Negative, greasy or polar? Matching a small helical binder to arsenate reductase ArsC

The most distinctive residue on this face of the target is an arginine: a positive charge at the edge of a patch made mostly of greasy side chains. The target is arsenate reductase ArsC from Hyphomicrobiales, an enzyme of the family that reduces arsenate to arsenite. The binder is a 68-residue minibinder of three helices. Every structure and every binding outcome here is computed; nothing has been measured.

Target sequence: MSDQIYNVLFLCTGNSARSILAEAILNRLGAGRFKGYSAGSHPKGVVHPFALELLKNLNYDTSFARSKSWEEFAVPGAPEMDFVFTVCDDAAN

Starting binder sequence: LNRLRDEFRDLLSKFDGLSDDDRRLLERAFEQIILELEYYELLVQADSKAERARIMREFVREFRRRFQ

Computed backbone of the complex, before any changes:
């Protein structure tokens, strides 16, 4: 079966802005072929108001937007990531 | 943002098994992501509420022009 969905993780240190924006856009445009996720190495616990405003101006529902640790993706039952992007320098190992 | 564009390009070269349609979807998503990251940086750098309002109006205008 070649109809798999690709899981794509966007990392940024705080998971408050850049990775949230990337997650939102990939999920809107991925159309059942790509599923986006985001996380931080040192999550701030809050989403930056400017990131929320950019999304709202494009008519996104922002209820998904949550600052969280990448460790949430290391638990049993978490999806395996096919690809990981670092969208800011602090998480770019 | 040029480094991020390079990283997106490199990743797309690794998707040898992607259909042309899936590749195009991912390319369109990356272009929109880059535009949003550019405007986020402009909002962070702005010195006033008036400048931020101008930046947001430009963002919506550029988004409609490029991606409709």
């Amino acid at each position: 079966m070649s109809d798999q969905i690709y899981n794509v993780l966007f990392l940024c240190t705080g998971n408050s802005a850049r990775s949230i924006l990337a997650e939102a856009i990939l999920n809107r445009l991925g159309a059942g072929r790509f599923k986006g996720y985001s996380a931080g190495s040192h999550p701030k616990g809050v989403v930056h108001p400017f990131a929320l405003e950019l999304l709202k101006n494009l008519n996104y529902d922002t209820s998904f937007a949550r600052s969280k640790s990448w460790e949430e993706f290391a638990v049993p039952g978490a999806p395996e990531m096919d690809f990981v992007f670092t969208v800011c320098d602090d998480a770019a190992n | 943002l040029n480094r991020l564009r390079d990283e997106f390009r490199d990743l797309l070269s690794k998707f040898d098994g992607l259909s042309d349609d899936d590749r195009r979807l991912l390319e369109r998503a990356f272009e929109q992501i880059i535009l949003e990251l550019e405007y986020y940086e402009l909002l962070v750098q702005a010195d006033s509420k008036a400048e931020r309002a101008r930046i947001m109006r430009e963002f919506v205008r550029e988004f409609r022009r490029r991606f409709q």

That arginine is the target's Arg18. In the starting model it pairs with the binder's Glu41, on helix 2. Around it lie target Leu21, Ile25, Phe50, Leu54 and Leu58. Further along, the target's Phe34, Phe83 and Phe85 form a second greasy area, with a second arginine, Arg33, beside it. Helix 2 of the binder crosses most of this surface, while helix 1 lies near Phe85 and helix 3 near Leu54 and Leu58. Each mutant below is compared with the working design, the best found so far.

The first mutant carries Phe15Tyr, in the loop after helix 1, and Glu36Phe, on helix 2 facing target Leu21 and Ile25. Does it bind better?

Prediction: it is favored by the calculation, and becomes the working design. Tyr15 stays on target Phe83, as Phe15 did. Phe36 keeps Leu21 and Ile25 and adds Leu54, Leu55, Leu58 and Tyr60. A likely reason is that a large aromatic ring suits this greasy pocket better than a charge, though the two substitutions are not tested apart.

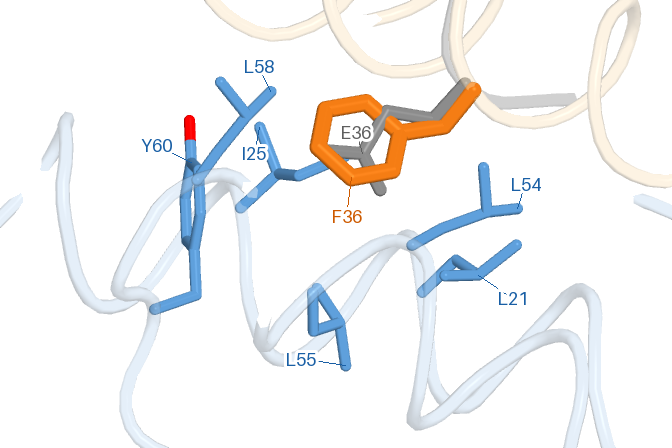
Glu36Phe, with the old side chain in gray, the new one in orange and target Leu21, Ile25, Leu54, Leu55, Leu58 and Tyr60 in blue. The close-ups each come from a single predicted structure, whose polar contacts are dashed; only those that persist from model to model count as bonds in the text.

What if Arg3His, on helix 1, is combined with Asp22Thr and Leu26Ile, both on helix 2?

Prediction: affinity is expected to be about the same, so the working design stays. Arg3 only grazes target Cys88 and Asp89, and His3 holds nothing steadily. Thr22 gives up the salt bridge with target Arg33 but stays on Phe34. Ile26 also keeps Phe34 and adds target Leu26. The contacts do not show why losing the salt bridge costs so little; the gain at position 26 may offset it.

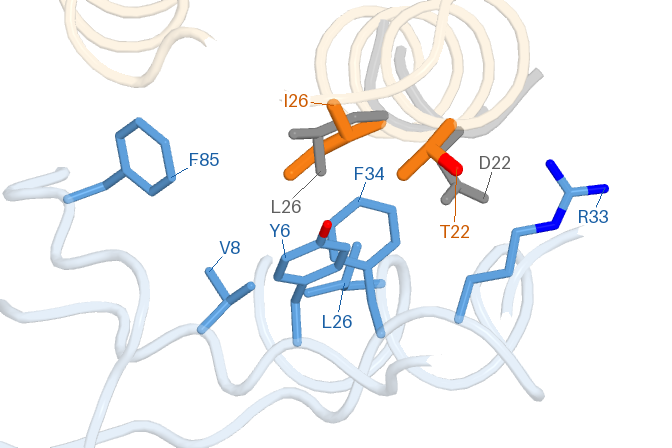
Asp22Thr and Leu26Ile, shown with target Tyr6, Val8, Leu26, Arg33, Phe34 and Phe85.

Three greasy positions on helix 2 change next: Leu26Tyr, Phe30Met and Leu43Val. Does the patch accept the new shapes?

Prediction: this mutant is expected to be a weaker binder, and is dropped. Tyr26 still covers target Phe34. Met30, however, merely grazes Phe10 and Phe85, where Phe30 rested firmly on Phe85, and Val43 keeps Phe50 but loses Leu54. The smaller Val43 probably reaches less of the surface, but the blame cannot be divided among the three.

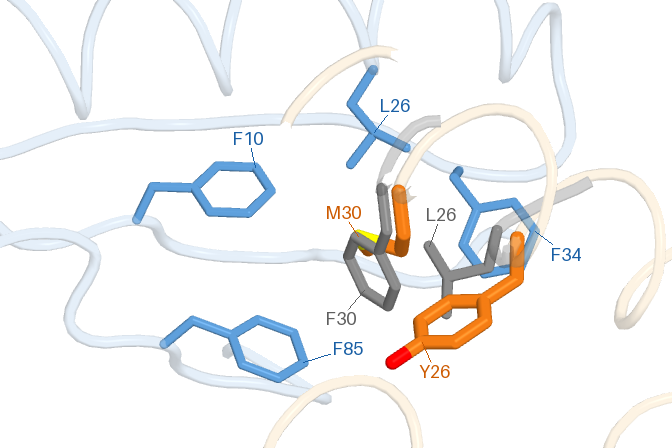
Leu26Tyr and Phe30Met, shown with target Phe10, Leu26, Phe34 and Phe85.

Can two polar side chains, Phe30His on helix 2 and Arg52Asn on helix 3, stand in for the originals?

Prediction: there is no real change in predicted binding, and the working design is kept. His30 loses Phe85 and finds no steady partner, while Asn52 remains against target Phe50. Elsewhere, the binder's Leu4 and Glu7 move onto Phe85, and Glu7's side chain hydrogen-bonds to the backbone of Thr86. Those gains may make up for the lost ring.

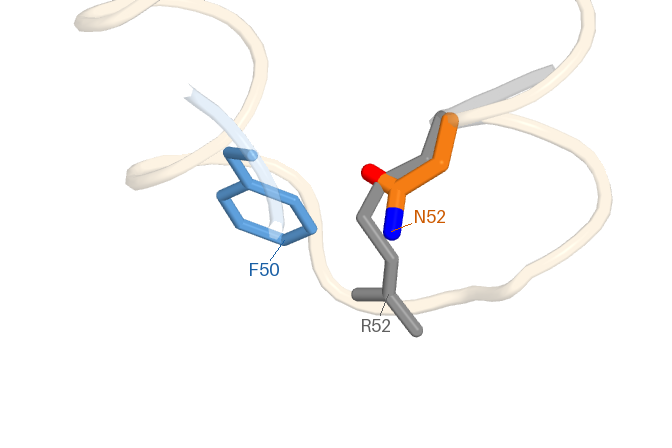
Arg52Asn, shown with target Phe50.

Now Glu7Gln, on helix 1 near target Thr86, comes with Val44Glu, on helix 2 against target Phe50. Is a new charge welcome there?

Prediction: binding is stronger, and this mutant becomes the working design. Gln7 settles on Phe85, and its side chain hydrogen-bonds to the backbone of Thr86, which Glu7 only grazed. Glu44 trades its packing on Phe50 for a salt bridge with Arg18 and a hydrogen bond to Asn93. Opposite charges plausibly help at Arg18, but the two substitutions share the credit.

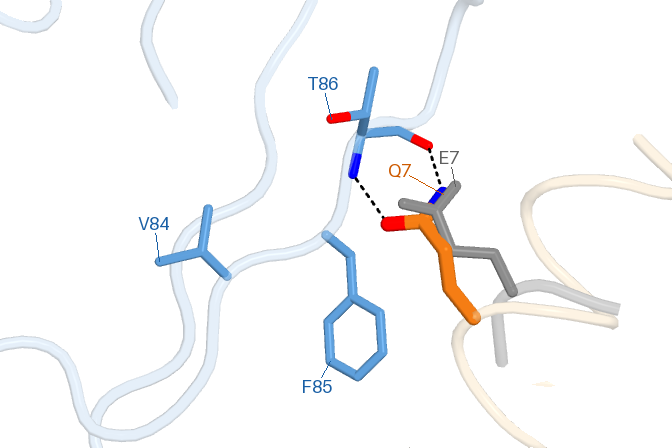
Glu7Gln, shown with target Val84, Phe85 and Thr86.

What do three conservative substitutions do: Asp22Glu and Leu37Ile on helix 2, and Val60Ile on helix 3?

Prediction: affinity is expected to hold level, so nothing is carried forward. Glu22 still lies on Arg33 and Phe34, but its salt bridge is absent from this model. Ile37 keeps Arg18 and loses Leu21; Ile60 keeps Asn57 and loses Leu58. Each swap preserves the character of the side chain, which fits the small effect.

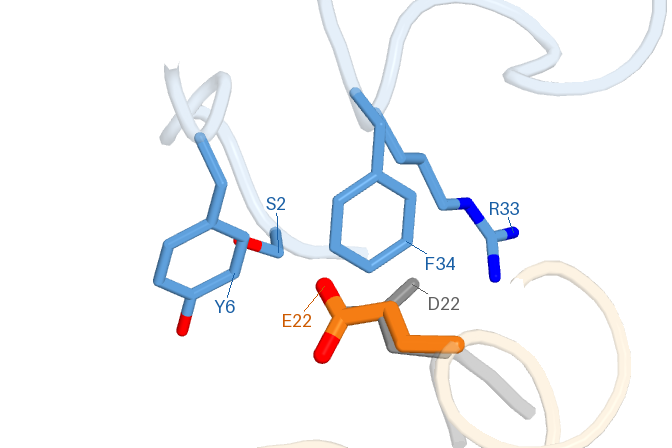
Asp22Glu, shown with target Ser2, Tyr6, Arg33 and Phe34.

Leu4Asp, on helix 1, puts a charge beside target Phe85 and Val87; Asp22Thr and Arg52Lys come with it. Is the trade worthwhile?

Prediction: the mutant is disfavored by the calculation, and the working design stands. Asp4 keeps Val87 and hydrogen-bonds to the backbone of Cys88, but leaves Phe85. Thr22 replaces the salt bridge to Arg33 with a hydrogen bond, and Lys52 stays on Phe50. A charge is probably a poor match for Phe85, though Asp4 is not tested alone.

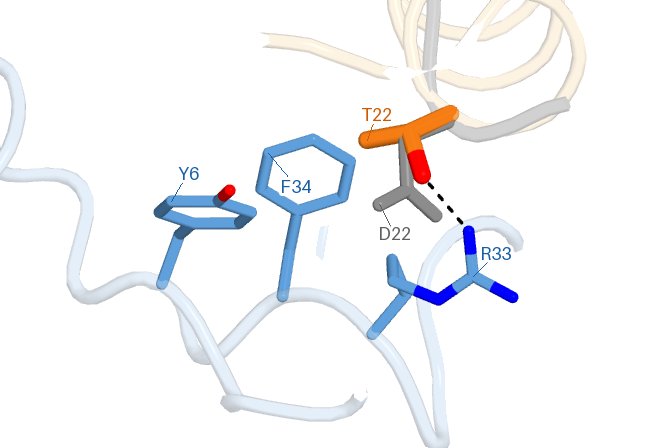
Asp22Thr, shown with target Tyr6, Arg33 and Phe34.

Would larger rings help, with Gln7Phe on helix 1 and Met56Tyr on helix 3?

Prediction: predicted affinity falls, and both are set aside. Phe7 remains on Phe85 but cannot replace the side-chain hydrogen bond that Gln7 makes to the backbone of Thr86. Tyr56 keeps target Glu53 and Leu54 and loses Asn57. The lost hydrogen bond is one plausible cost.

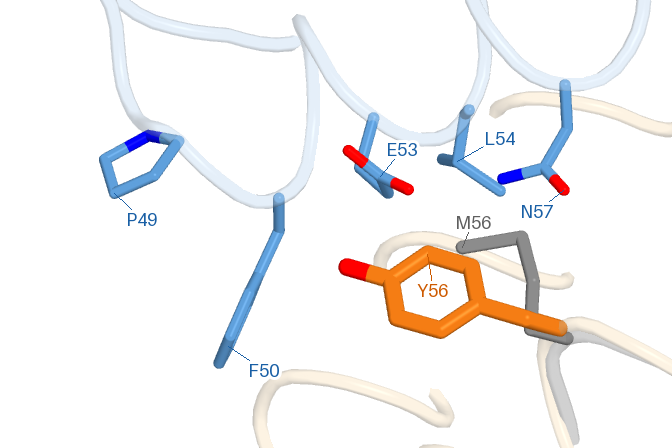
Met56Tyr, shown with target Pro49, Phe50, Glu53, Leu54 and Asn57.

On helix 2, Phe30Leu shortens a side chain lying on target Phe10 and Phe85, while Glu41Trp replaces the partner of Arg18. What follows?

Prediction: binding is weaker, and the working design is unchanged. Leu30 has no steady contact, and Trp41 only brushes Arg18. Trp carries no charge, so the salt bridge is gone; either substitution could account for the loss.

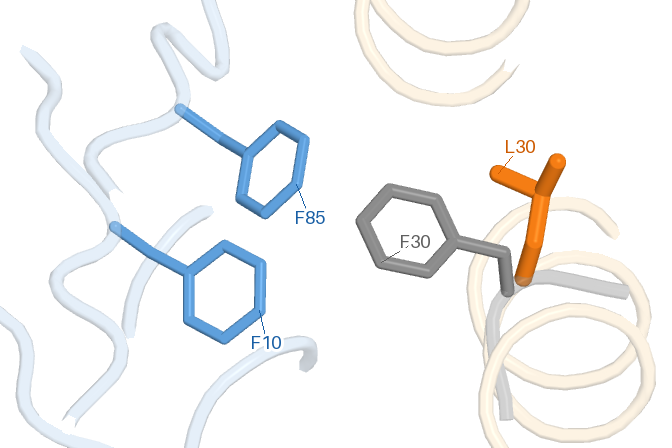
Phe30Leu, shown with target Phe10 and Phe85.

How much does the acid at position 44 matter? This mutant pairs Glu44Ser, on helix 2, with Arg52Glu, on helix 3.

Prediction: it is expected to reduce affinity, and is not kept. Ser44 loses both Arg18 and Asn93 and just grazes Phe50, whereas Glu52 still lies on Phe50. Serine has no charge to offer Arg18, a likely part of the loss.

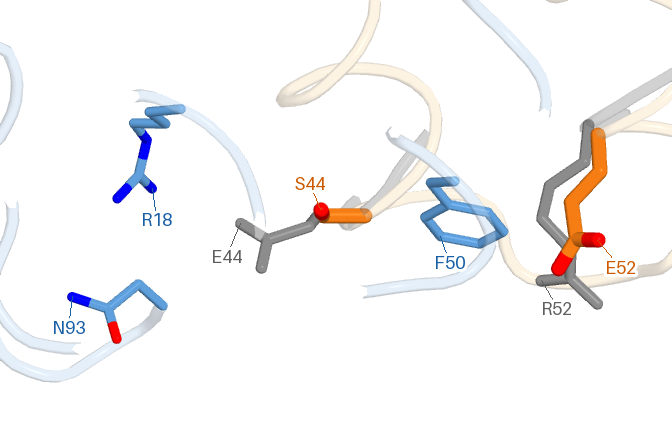
Glu44Ser and Arg52Glu, shown with target Arg18, Phe50 and Asn93.

Position 44 changes again, as Glu44Gly, alongside Leu25Asn, on helix 2 over target Arg33 and Phe34. Better or worse?

Prediction: this is a weaker binder by calculation, and the working design remains. Asn25 gives up Gly30, Arg33 and Phe34, and only grazes Leu29 and Ala31. Gly44 loses the contacts with Arg18 and Asn93. A small polar group probably covers the greasy surface less well than Leu25, but Gly44 may be equally responsible.

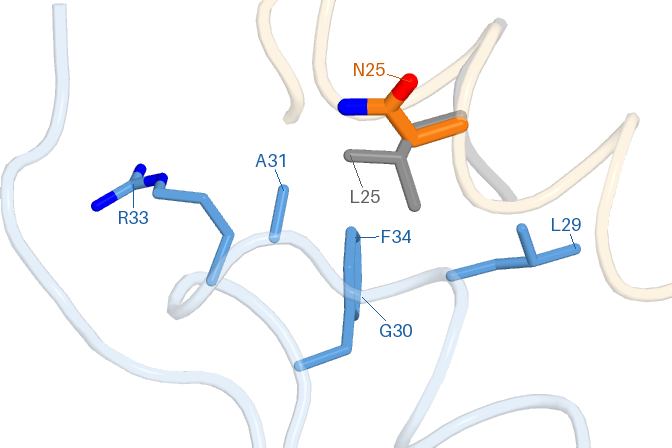
Leu25Asn, shown with target Leu29, Gly30, Ala31, Arg33 and Phe34.

What if three helix 2 side chains change size but keep their character: Asp22Glu, Leu25Ile and Glu41Asp?

Prediction: predicted affinity rises, and the mutant becomes the working design. Glu22 and Asp41 retain their salt bridges, with Arg33 and Arg18 respectively. Ile25 stays on Arg33 and Phe34 while leaving Gly30 and Ala31. No new contact appears, so the contacts do not explain the gain.

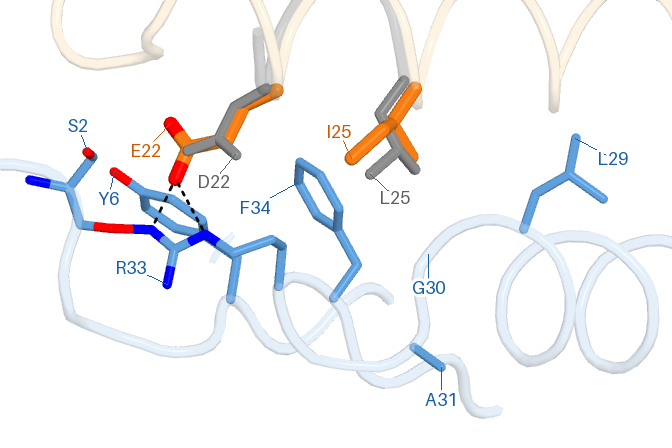
Leu25Ile and Asp22Glu, shown with target Ser2, Tyr6, Leu29, Gly30, Ala31, Arg33 and Phe34.

Does Asp41Trp, opposite Arg18, fare well when joined by Ser19His, in the loop before helix 2?

Prediction: binding is far weaker, and the working design stays. Trp41 has no steady contact where Asp41 held a salt bridge, and His19 only grazes target Met1. Losing the negative charge facing Arg18 is the likelier cause, though not an isolated one.

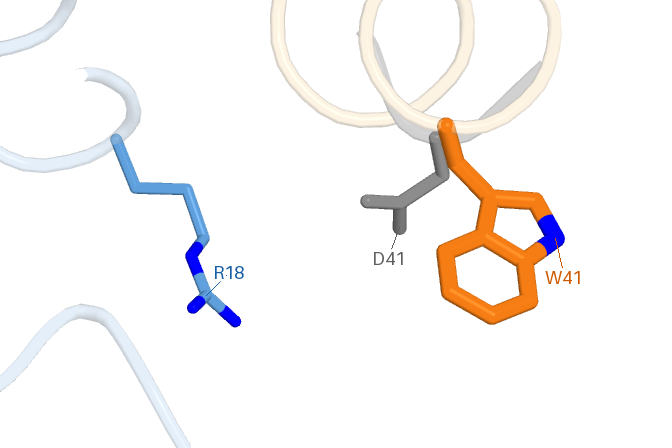
Asp41Trp, shown with target Arg18.

Tyr40 sits on helix 2 among target Ala17, Arg18, Phe50 and Leu54. What do Tyr40Arg and Glu22Ala do together?

Prediction: the calculation strongly disfavors them, and neither is adopted. Arg40 keeps only Leu54. Ala22 keeps Phe34 but loses Arg33. A positive side chain near Arg18 is probably unwelcome, but the damage may come from both positions.

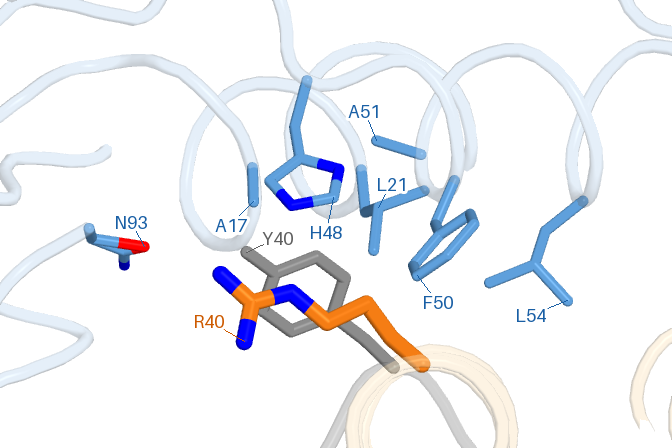
Tyr40Arg, shown with target Ala17, Leu21, His48, Phe50, Ala51, Leu54 and Asn93.

Can a positive charge work at position 22? Here Glu22Lys comes with Arg3Leu and Phe8Trp, both on helix 1.

Prediction: the mutant is expected to bind less well, and is rejected. Lys22 gains Tyr6 and a side-chain hydrogen bond to the backbone of Gln4, but cannot form a salt bridge with Arg33. Leu3 and Trp8 each make only slight contact, with Asp89 and Phe85. Like charges at Arg33 may explain part of the drop.

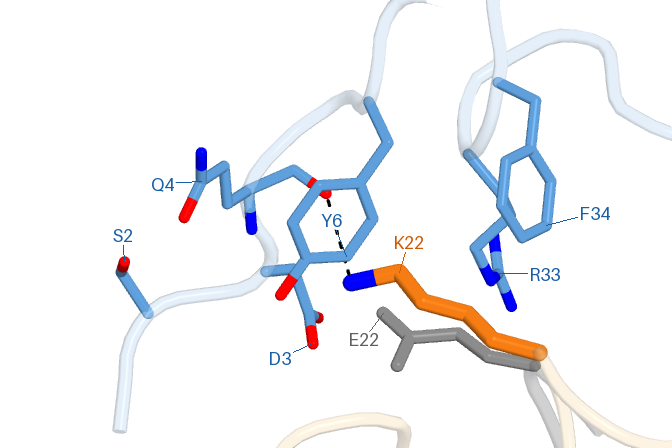
Glu22Lys, shown with target Ser2, Asp3, Gln4, Tyr6, Arg33 and Phe34.

And a greasy side chain there? Glu22Val is paired with Leu43Tyr, on helix 2 against target Phe50 and Leu54.

Prediction: predicted affinity drops sharply, and the working design holds. Val22 touches Tyr6 and Phe34 but not Arg33. Tyr43 keeps Phe50 and gains Glu53, including a hydrogen bond, at the cost of Leu54. Glu44 also loses its salt bridge with Arg18. Fewer charge pairs may underlie the fall, with the share of each substitution unknown.

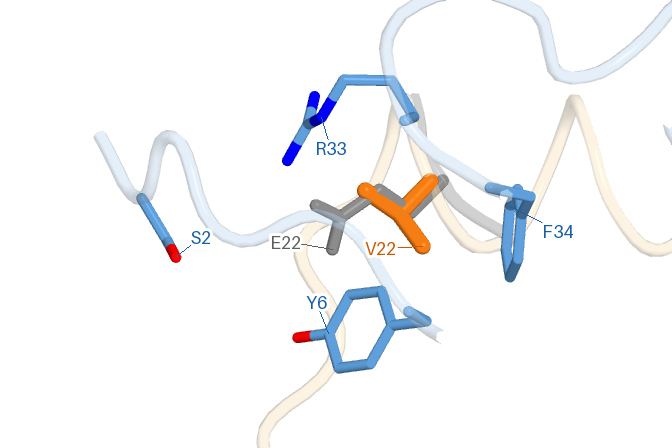
Glu22Val, shown with target Ser2, Tyr6, Arg33 and Phe34.

The overall best is therefore the mutant that brought in Glu22, Ile25 and Asp41, on top of Gln7, Tyr15, Phe36 and Glu44. It is predicted to bind far more strongly than the starting design.

Final binder sequence: LNRLRDQFRDLLSKYDGLSDDERRILERAFEQIILFLEYYDLLEQADSKAERARIMREFVREFRRRFQ

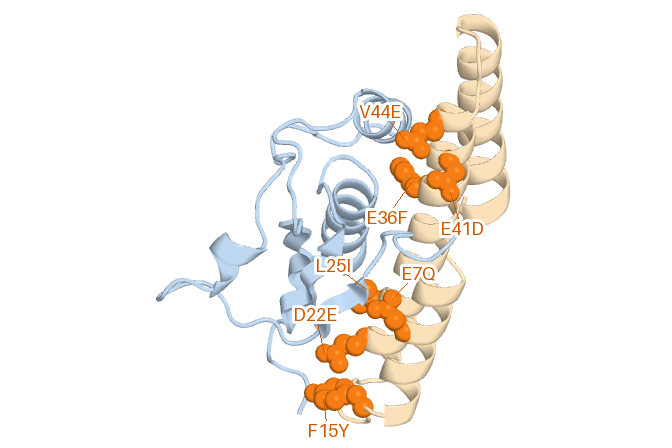
The whole final complex, with the target in pale blue, the binder in pale orange and the side chains that differ from the start as orange spheres.

What does this target want from a binder? The predictions favor negative side chains facing its two arginines. Positions 41 and 44 serve Arg18: Trp at 41 and Ser or Gly at 44 appear only in weaker mutants. Position 22 serves Arg33, where Glu is in the best design and Ala, Lys and Val all accompany losses; Thr was tolerated once, so the salt bridge looks helpful rather than essential. Between the charges, the surface favors greasy bulk: Phe at 36, Leu at 43, and Leu or Ile at 25, with Tyr at 40. At the Phe85 edge, Leu4 and a polar Gln7 that reaches the backbone of Thr86 look best. Phe30 is less certain, since His was neutral there while Met and Leu came in weaker mutants. Position 52 appears forgiving, as every side chain tried stays on Phe50. The things to avoid are positive charge near Arg18 or Arg33, and small or polar replacements over the greasy patch. Because the substitutions were always tested in groups, these are leanings, not proofs.